Interface mutations in a nanobody designed against an actinomycete monooxygenase

The target was a monooxygenase from Actinomycetes, modelled with this sequence: MNAAESVGPVLHATPFARKVIAAIQDENEQVTVQDEGAYIRVLSPRICRLSRVGLEAATGVNVRFPGELEVVMSSFTGAMRLTEDDAIWQLAEDPW

The starting nanobody, numbered sequentially rather than by an antibody scheme, was: EVQLVESGGGLVQPGRSLTLSCAASGFSISYKVMGWYRQAPGKQRELVAAIFLKFTFYADSVKGRFTISRDNAKNSIYLQMNSLRPEDTALYYCAIGEDFSYVGSGLVGVAYWGQGTQVTVSS

Predicted complex (target, then binder):
């Protein structure tokens, strides 16, 4: 898996972030999780998807999305899109 | 109807400061990528700074001198420009990115442009 073609969030290592990671692993194929101690790097080839519904399934409770994701996300790789229902990280395309 | 209105431009001497403001109406800026571009005469419009949630990005030419910020309650973004140089002379545009797009170097695409505010740095 080529890191230059992978995308996804970098998260503070908290219990909630572990649930985010589990939800990402459920929604994406070939997810790499790099535990760097205080931070955890999550990488998915070309696209990484996280839905509010999937995250709520992983936590077992309602989640204030995307606000609670924003709190634990220290950075990210790629281009990110957020709505009240999902977060998507994808490879950046050339400017037009 | 979406509108972006820039203000705060003017004529200043080198080394001085200006604060640009951009008030947005017709939509909420909360989850949008917002940014400042500038265009000097005869040059391409270039990204100066961008803000997305808590994340900020700056062109190398302004890093350390300019600061972008946002105020969600006022639905506005700002650009604090310190240590201004003649090379900063340009028409400055507020921009909002296309829905759900962000690149590490700023906006991927621009959905709406403001009309611009002129900044002139001259002795």
């Amino acid at each position: 898996m080529n890191a230059a073609e992978s995308v996804g969030p970098v998260l503070h290592a908290t219990p909630f972030a572990r649930k985010v990671i589990a939800a990402i692993q459920d929604e994406n194929e070939q997810v790499t999780v790099q535990d760097e101690g205080a931070y955890i790097r999550v990488l998915s080839p070309r696209i990484c998807r996280l839905s509010r519904v999937g995250l709520e399934a992983a936590t077992g409770v309602n989640v204030r999305f995307p606000g609670e994701l924003e709190v634990v996300m220290s950075s990210f790789t790629g281009a990110m899109r957020l709505t009240e229902d999902d977060a998507i990280w994808q490879l950046a395309e050339d400017p037009w | 109807e979406v509108q972006l209105v820039e203000s705060g431009g003017g004529l200043v001497q080198p080394g001085r400061s200006l604060t640009l403001s951009c008030a947005a109406s017709g939509f909420s800026i909360s989850y949008k990528v917002m940014g400042w571009y500038r265009q000097a005469p005869g040059k391409q419009r270039e990204l100066v700074a961008a803000i997305f949630l808590k994340f900020t990005f700056y062109a190398d030419s302004v890093k350390g001198r300019f600061t972008i910020s946002r105020d969600n309650a006022k639905n506005s973004i700002y650009l604090q420009m310190n240590s201004l140089r003649p090379e900063d002379t340009a028409l400055y545009y507020c921009a909002i990115g296309e829905d759900f797009s962000y690149v590490g170097s700023g906006l991927v695409g621009v959905a709406y442009w403001g009309q611009g505010t002129q900044v002139t740095v001259s002795s």

All structures and effects described here were computed, and none was measured.

With Leu53Tyr introduced into the starting nanobody, which served as the first reference, predicted affinity fell. Leu53, in CDR2, had rested against target Glu70 and Leu82. The larger ring may have fitted poorly there, but the mutant could not be placed reliably on the target.

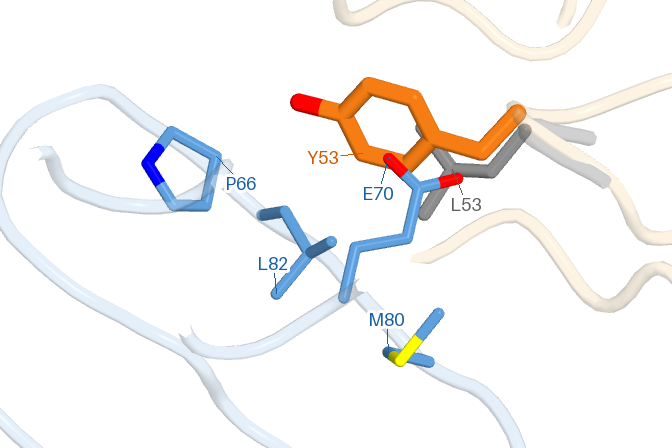
Leu53Tyr near target Pro66, Glu70, Met80 and Leu82, with the old side chain gray, the new one orange and target residues blue. Each close-up shows one of several predicted models, with close polar atoms joined by dashes; the description keeps to bonds found in a majority of the models.

Introducing Phe55Gln gave a decline in predicted binding. This CDR2 phenylalanine had lain across target Met73, Ser74, Ser75 and Phe76. The mutant's binding mode was uncertain, but a flexible, polar amide was presumably a poor substitute for a broad aromatic face.

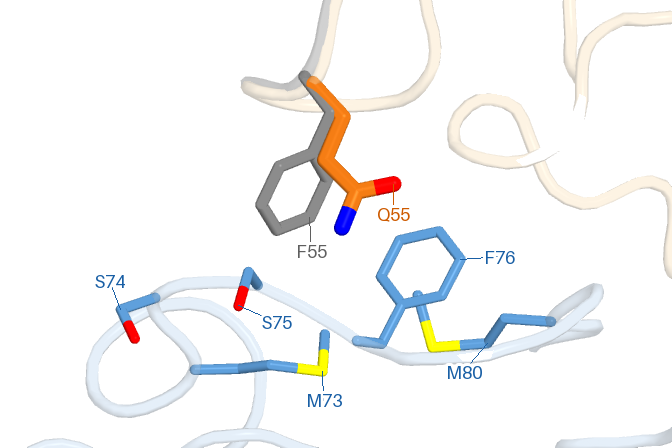
Phe55Gln laid onto the reference pose, beside target Met73 to Phe76 and Met80.

For Tyr31Asn/Val103Leu, the predicted outcome was a loss of affinity. Tyr31 in CDR1 had contacted target Pro66, whereas Val103 in CDR3 had only grazed target Ala79 and Ala92. No dependable model of the new complex emerged, and the two effects could not be separated.

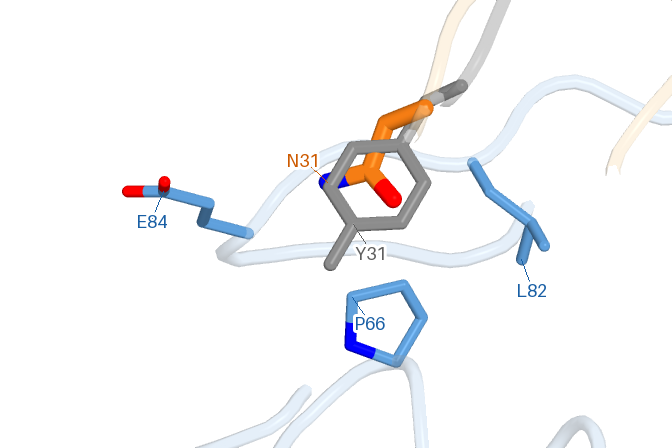
Tyr31Asn beside target Pro66, Leu82 and Glu84.

With Phe55Lys/Tyr102Phe, computed affinity dropped. The first mutation replaced the ring covering target Met73 to Phe76 with a charged chain. The second removed the hydroxyl from a CDR3 residue that had touched target Phe76 and made a backbone hydrogen bond to Met80. The new contacts were unresolved, although the result agreed with the earlier cost of removing Phe55.

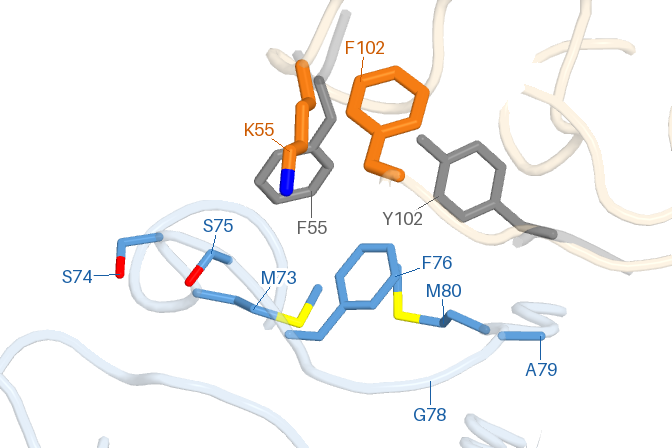
Phe55Lys/Tyr102Phe with target Met73 to Phe76 and Gly78 to Met80.

Introducing Leu53Asn/Gly109Glu weakened predicted binding. Gly109 in CDR3 had made no lasting contact, so losing the leucine beside target Glu70 and Leu82 seemed the likelier cause. The mutant's placement was too uncertain to confirm this.

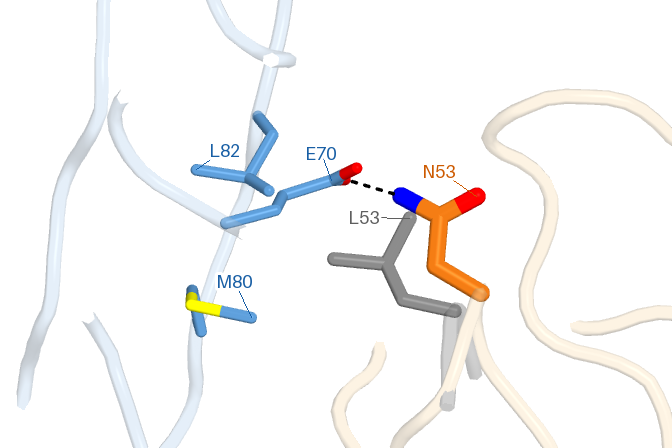
Leu53Asn near target Glu70, Met80 and Leu82.

For Asp99Trp, the prediction was a large gain of affinity. The CDR3 aspartate had only brushed target Arg81, whereas tryptophan spread over target Ala79, Met80, Arg81, Ile88, Gln90 and Trp96. The nanobody also shifted: its Phe100 left target Arg81 for Phe76 and formed a backbone hydrogen bond with Met80, while its Ser101 reached target Ala79. Burial of more nonpolar surface, together with this repositioning, probably explained the gain. The mutant became the reference.

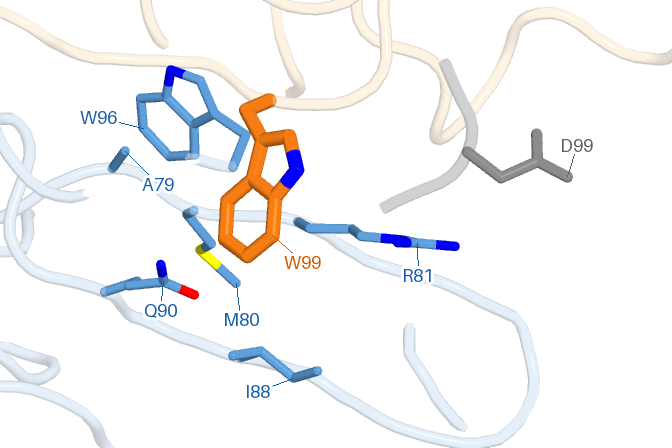
Asp99Trp, with the old binder laid onto the new pose, among target Ala79 to Arg81, Ile88, Gln90 and Trp96.

With Phe100Ile introduced, predicted affinity fell sharply. Isoleucine kept the backbone bond to target Met80 and leaned on that residue, but no longer reached target Phe76. Binder Leu53 also lost target Leu82, and binder Phe55 exchanged target Ser74 and Ser75 for Met80. The ring at position 100 thus appeared both to supply an aromatic contact and to help seat CDR2.

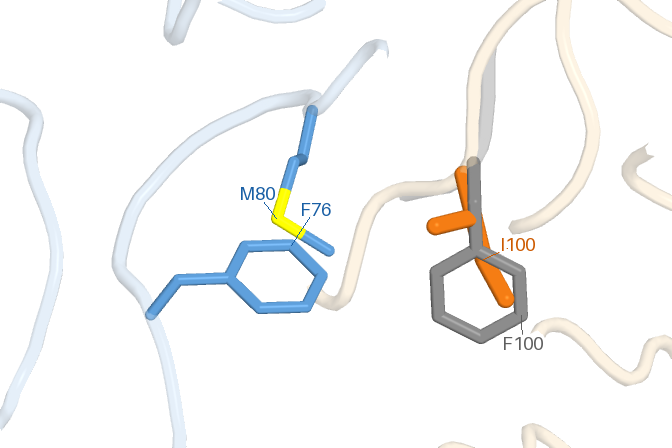
Phe100Ile beside target Phe76 and Met80.

Introducing Tyr31Ser/Leu53Glu brought a steep decline in modelled binding. Serine gave up the tyrosine's contacts with target Pro66 and Gly67. Glu53 lost target Leu82 and placed a negative charge close to target Glu70. Both reduced packing and charge repulsion may have contributed.

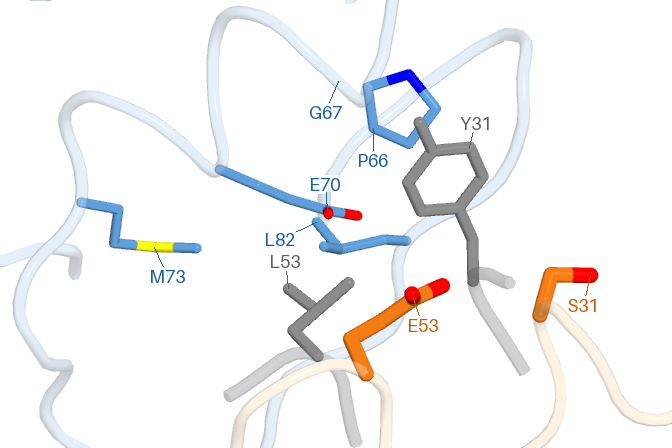
Tyr31Ser/Leu53Glu near target Pro66, Gly67, Glu70 and Leu82.

For Tyr31Ile/Tyr102Met, the predicted outcome was a gain of affinity. Ile31 kept target Pro66 and traded Gly67 for Leu82, Thr83 and Glu84. The flexible Met102 retained target Phe76 and added Ser75, although binder Trp99 lost touch with target Trp96. Both mutated positions broadened their contacts, so this mutant alone could not show which mattered. Both mutations were carried into the reference.

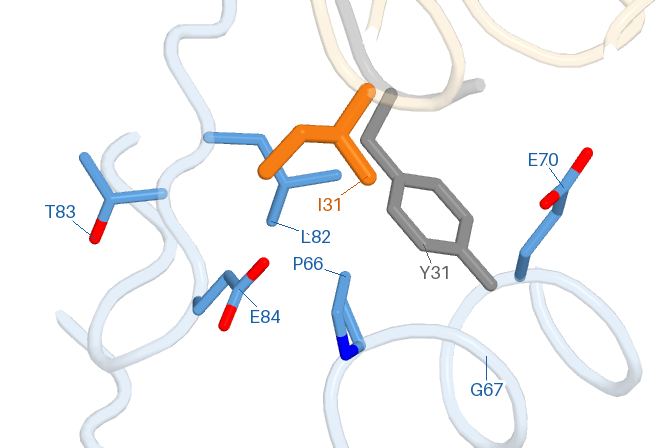
Tyr31Ile with target Pro66, Gly67 and Leu82 to Glu84.

With Ile31Tyr, predicted affinity held steady. The restored tyrosine touched target Pro66 and Leu82 but not Thr83 or Glu84. Those extra isoleucine contacts therefore seemed to count for little, pointing to Met102 as the main source of the preceding gain. The reference kept Ile31.

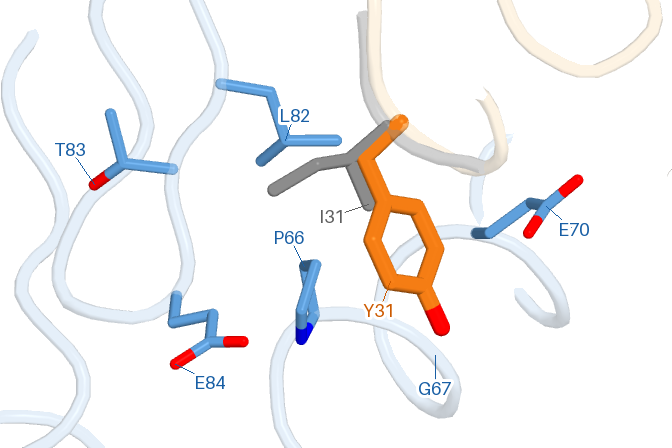
Ile31Tyr beside target Pro66 and Leu82 to Glu84.

Introducing Leu53Asn alone produced a large decline in predicted binding. Asparagine formed a hydrogen bond to target Glu70 but gave up the leucine's packing against Glu70 and Leu82. Binder Ile31 also came away from target Pro66, Leu82 and Thr83. The polar bond and new contacts elsewhere apparently could not repay the disruption of this largely nonpolar cluster.

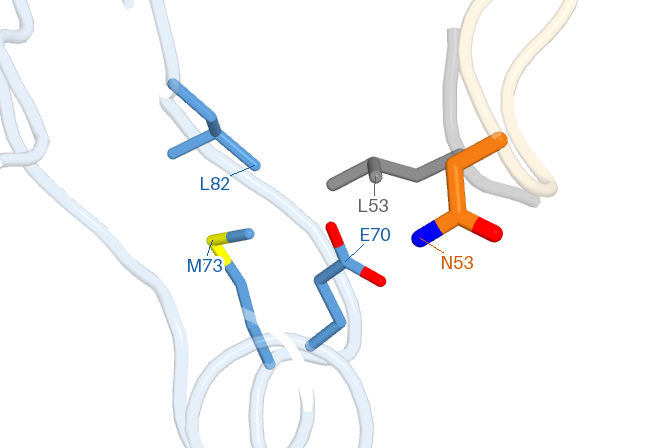
Leu53Asn with target Glu70, Met73 and Leu82.

For Ile31Tyr/Leu107Ile, the prediction was essentially no change in affinity. Tyrosine lay against target Pro66, Gly67 and Leu82, again forgoing Thr83 and Glu84, and CDR3 position 107 made no persistent contact with either side chain. Neither mutation was retained.

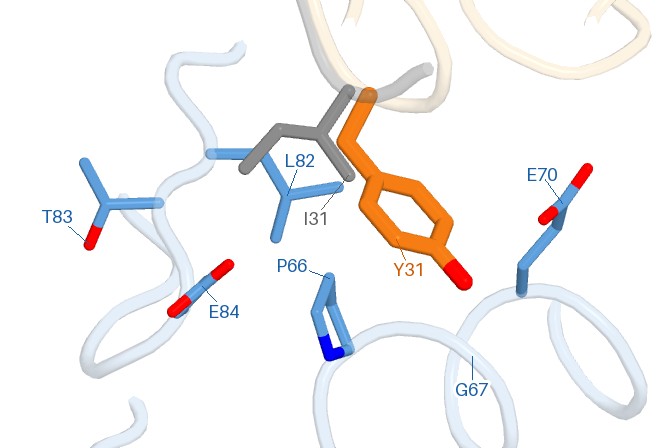
Ile31Tyr near target Pro66, Gly67 and Leu82.

With Phe52Leu/Trp99Leu introduced, predicted affinity rose. Leu52 in CDR2 kept target Met80 and Leu82 but lost Phe76. Leu99 kept target Arg81 and Gln90, released Ala79, Met80 and Ile88, and reached Trp96. Binder Lys54, Phe55 and Glu98 gained contacts with target Glu70, Met80 and Trp96, respectively. The smaller side chains may have let their neighbours settle closer, though neither mutation was tested alone. This mutant became the reference.

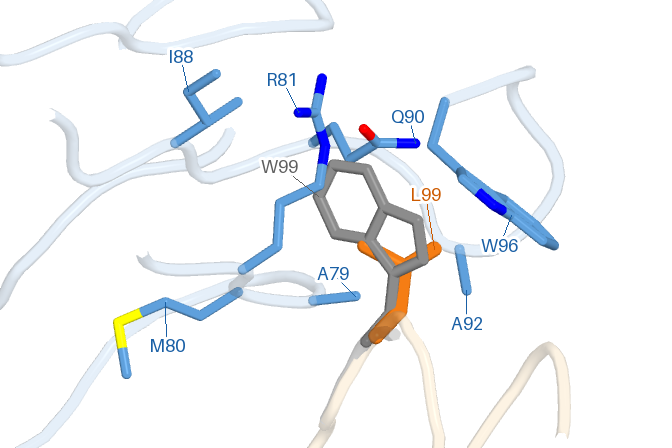
Trp99Leu among target Ala79 to Arg81, Ile88, Gln90 and Trp96.

Introducing Leu53Asn/Glu98Tyr reduced computed binding. Asn53 touched target Glu70 and hydrogen-bonded to it but again lost Leu82, while binder Lys54 lost its packing and its own backbone's bond to that glutamate. In CDR3, Tyr98 simply preserved the contact with target Trp96, so the loss more plausibly arose at position 53.

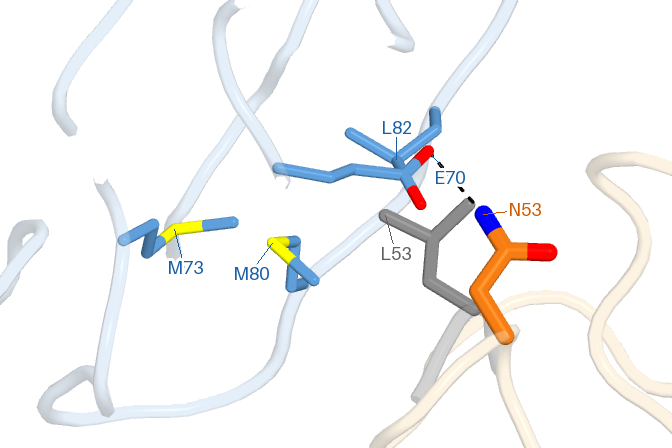
Leu53Asn beside target Glu70, Met73, Met80 and Leu82.

For Lys54Leu/Met102Tyr, the predicted outcome was a large loss of affinity. Lys54 had donated hydrogen bonds to the backbone of target Glu70 and Met73, which a leucine side chain cannot do, and Leu54 scarcely reached Glu70. Tyr102 still met target Ser75 and Phe76, but binder Glu98 and Leu99 left target Trp96. The missing lysine bonds offered the clearest explanation, although reverting position 102 may have added to the cost.

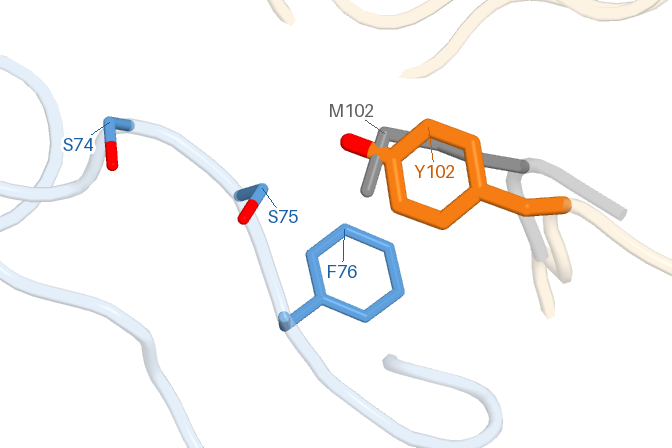
Met102Tyr with target Ser74, Ser75 and Phe76.

With Leu53Tyr introduced into this reference, predicted affinity fell. Tyrosine kept target Glu70 and Leu82 and added Pro66. Binder Lys54 gained a salt bridge to target Glu70 but lost the bond from its own backbone to that residue. Binder Leu99 gained target Ala79, while both it and Glu98 lost target Trp96. The bulkier ring seemed to win contact locally while disturbing the fit elsewhere.

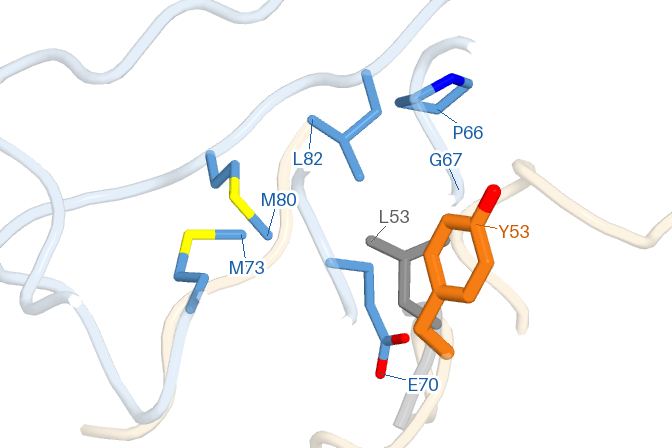
Leu53Tyr among target Pro66, Glu70, Met73 and Leu82.

Introducing Phe55Ser caused a severe decline in predicted binding. The phenylalanine had spanned target Met73 to Phe76 and Met80, whereas serine made only glancing contact with Phe76. Binder Lys54 lost its bond to target Met73, and binder Glu98 and Leu99 parted from target Trp96, suggesting that the ring also supported the surrounding interface.

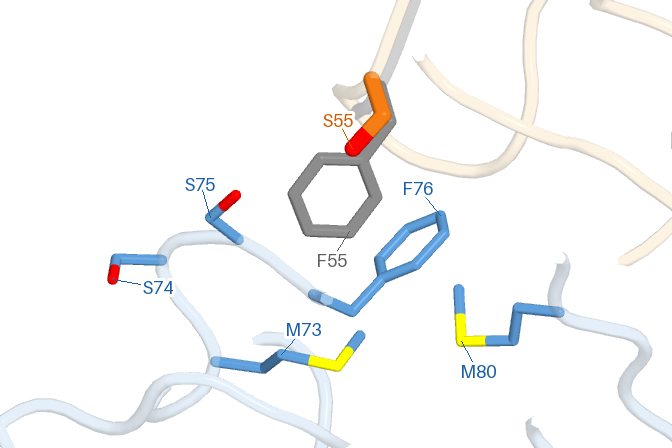
Phe55Ser beside target Met73 to Phe76 and Met80.

The best design overall was the Phe52Leu/Trp99Leu mutant, which differed from the starting nanobody by Tyr31Ile/Phe52Leu/Asp99Leu/Tyr102Met. It was predicted to bind far better than the start, with a confidently modelled interface. Its sequence was: EVQLVESGGGLVQPGRSLTLSCAASGFSISIKVMGWYRQAPGKQRELVAAILLKFTFYADSVKGRFTISRDNAKNSIYLQMNSLRPEDTALYYCAIGELFSMVGSGLVGVAYWGQGTQVTVSS

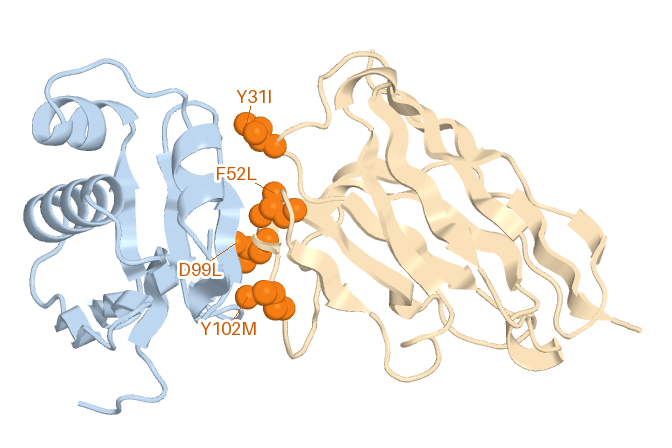
The final complex, with the target pale blue, the binder pale orange and side chains differing from the start as orange spheres.

Taken together, the predictions favored a binder that covered the target surface around Phe76, Met80 and Leu82 with hydrophobic side chains, supported by hydrogen bonds to the target backbone. In CDR2, they favored leucine at position 53 against target Glu70 and Leu82, lysine at 54 to bond with the backbone of target Glu70 and Met73, and phenylalanine at 55 across target Met73 to Phe76. In CDR3, they favored a hydrophobic residue over aspartate at 99, phenylalanine at 100 beside target Phe76 with its backbone paired to target Met80, and probably methionine at 102.

Greater bulk was not always preferred, since leucines at binder positions 52 and 99 together outranked the aromatic pair, and position 31 accepted either isoleucine or tyrosine. The changes to avoid, according to the models, were polar, acidic or bulkier residues at 53, polar or charged residues at 55, loss of the ring at 100 and, most likely, loss of the hydrogen-bond donor at 54.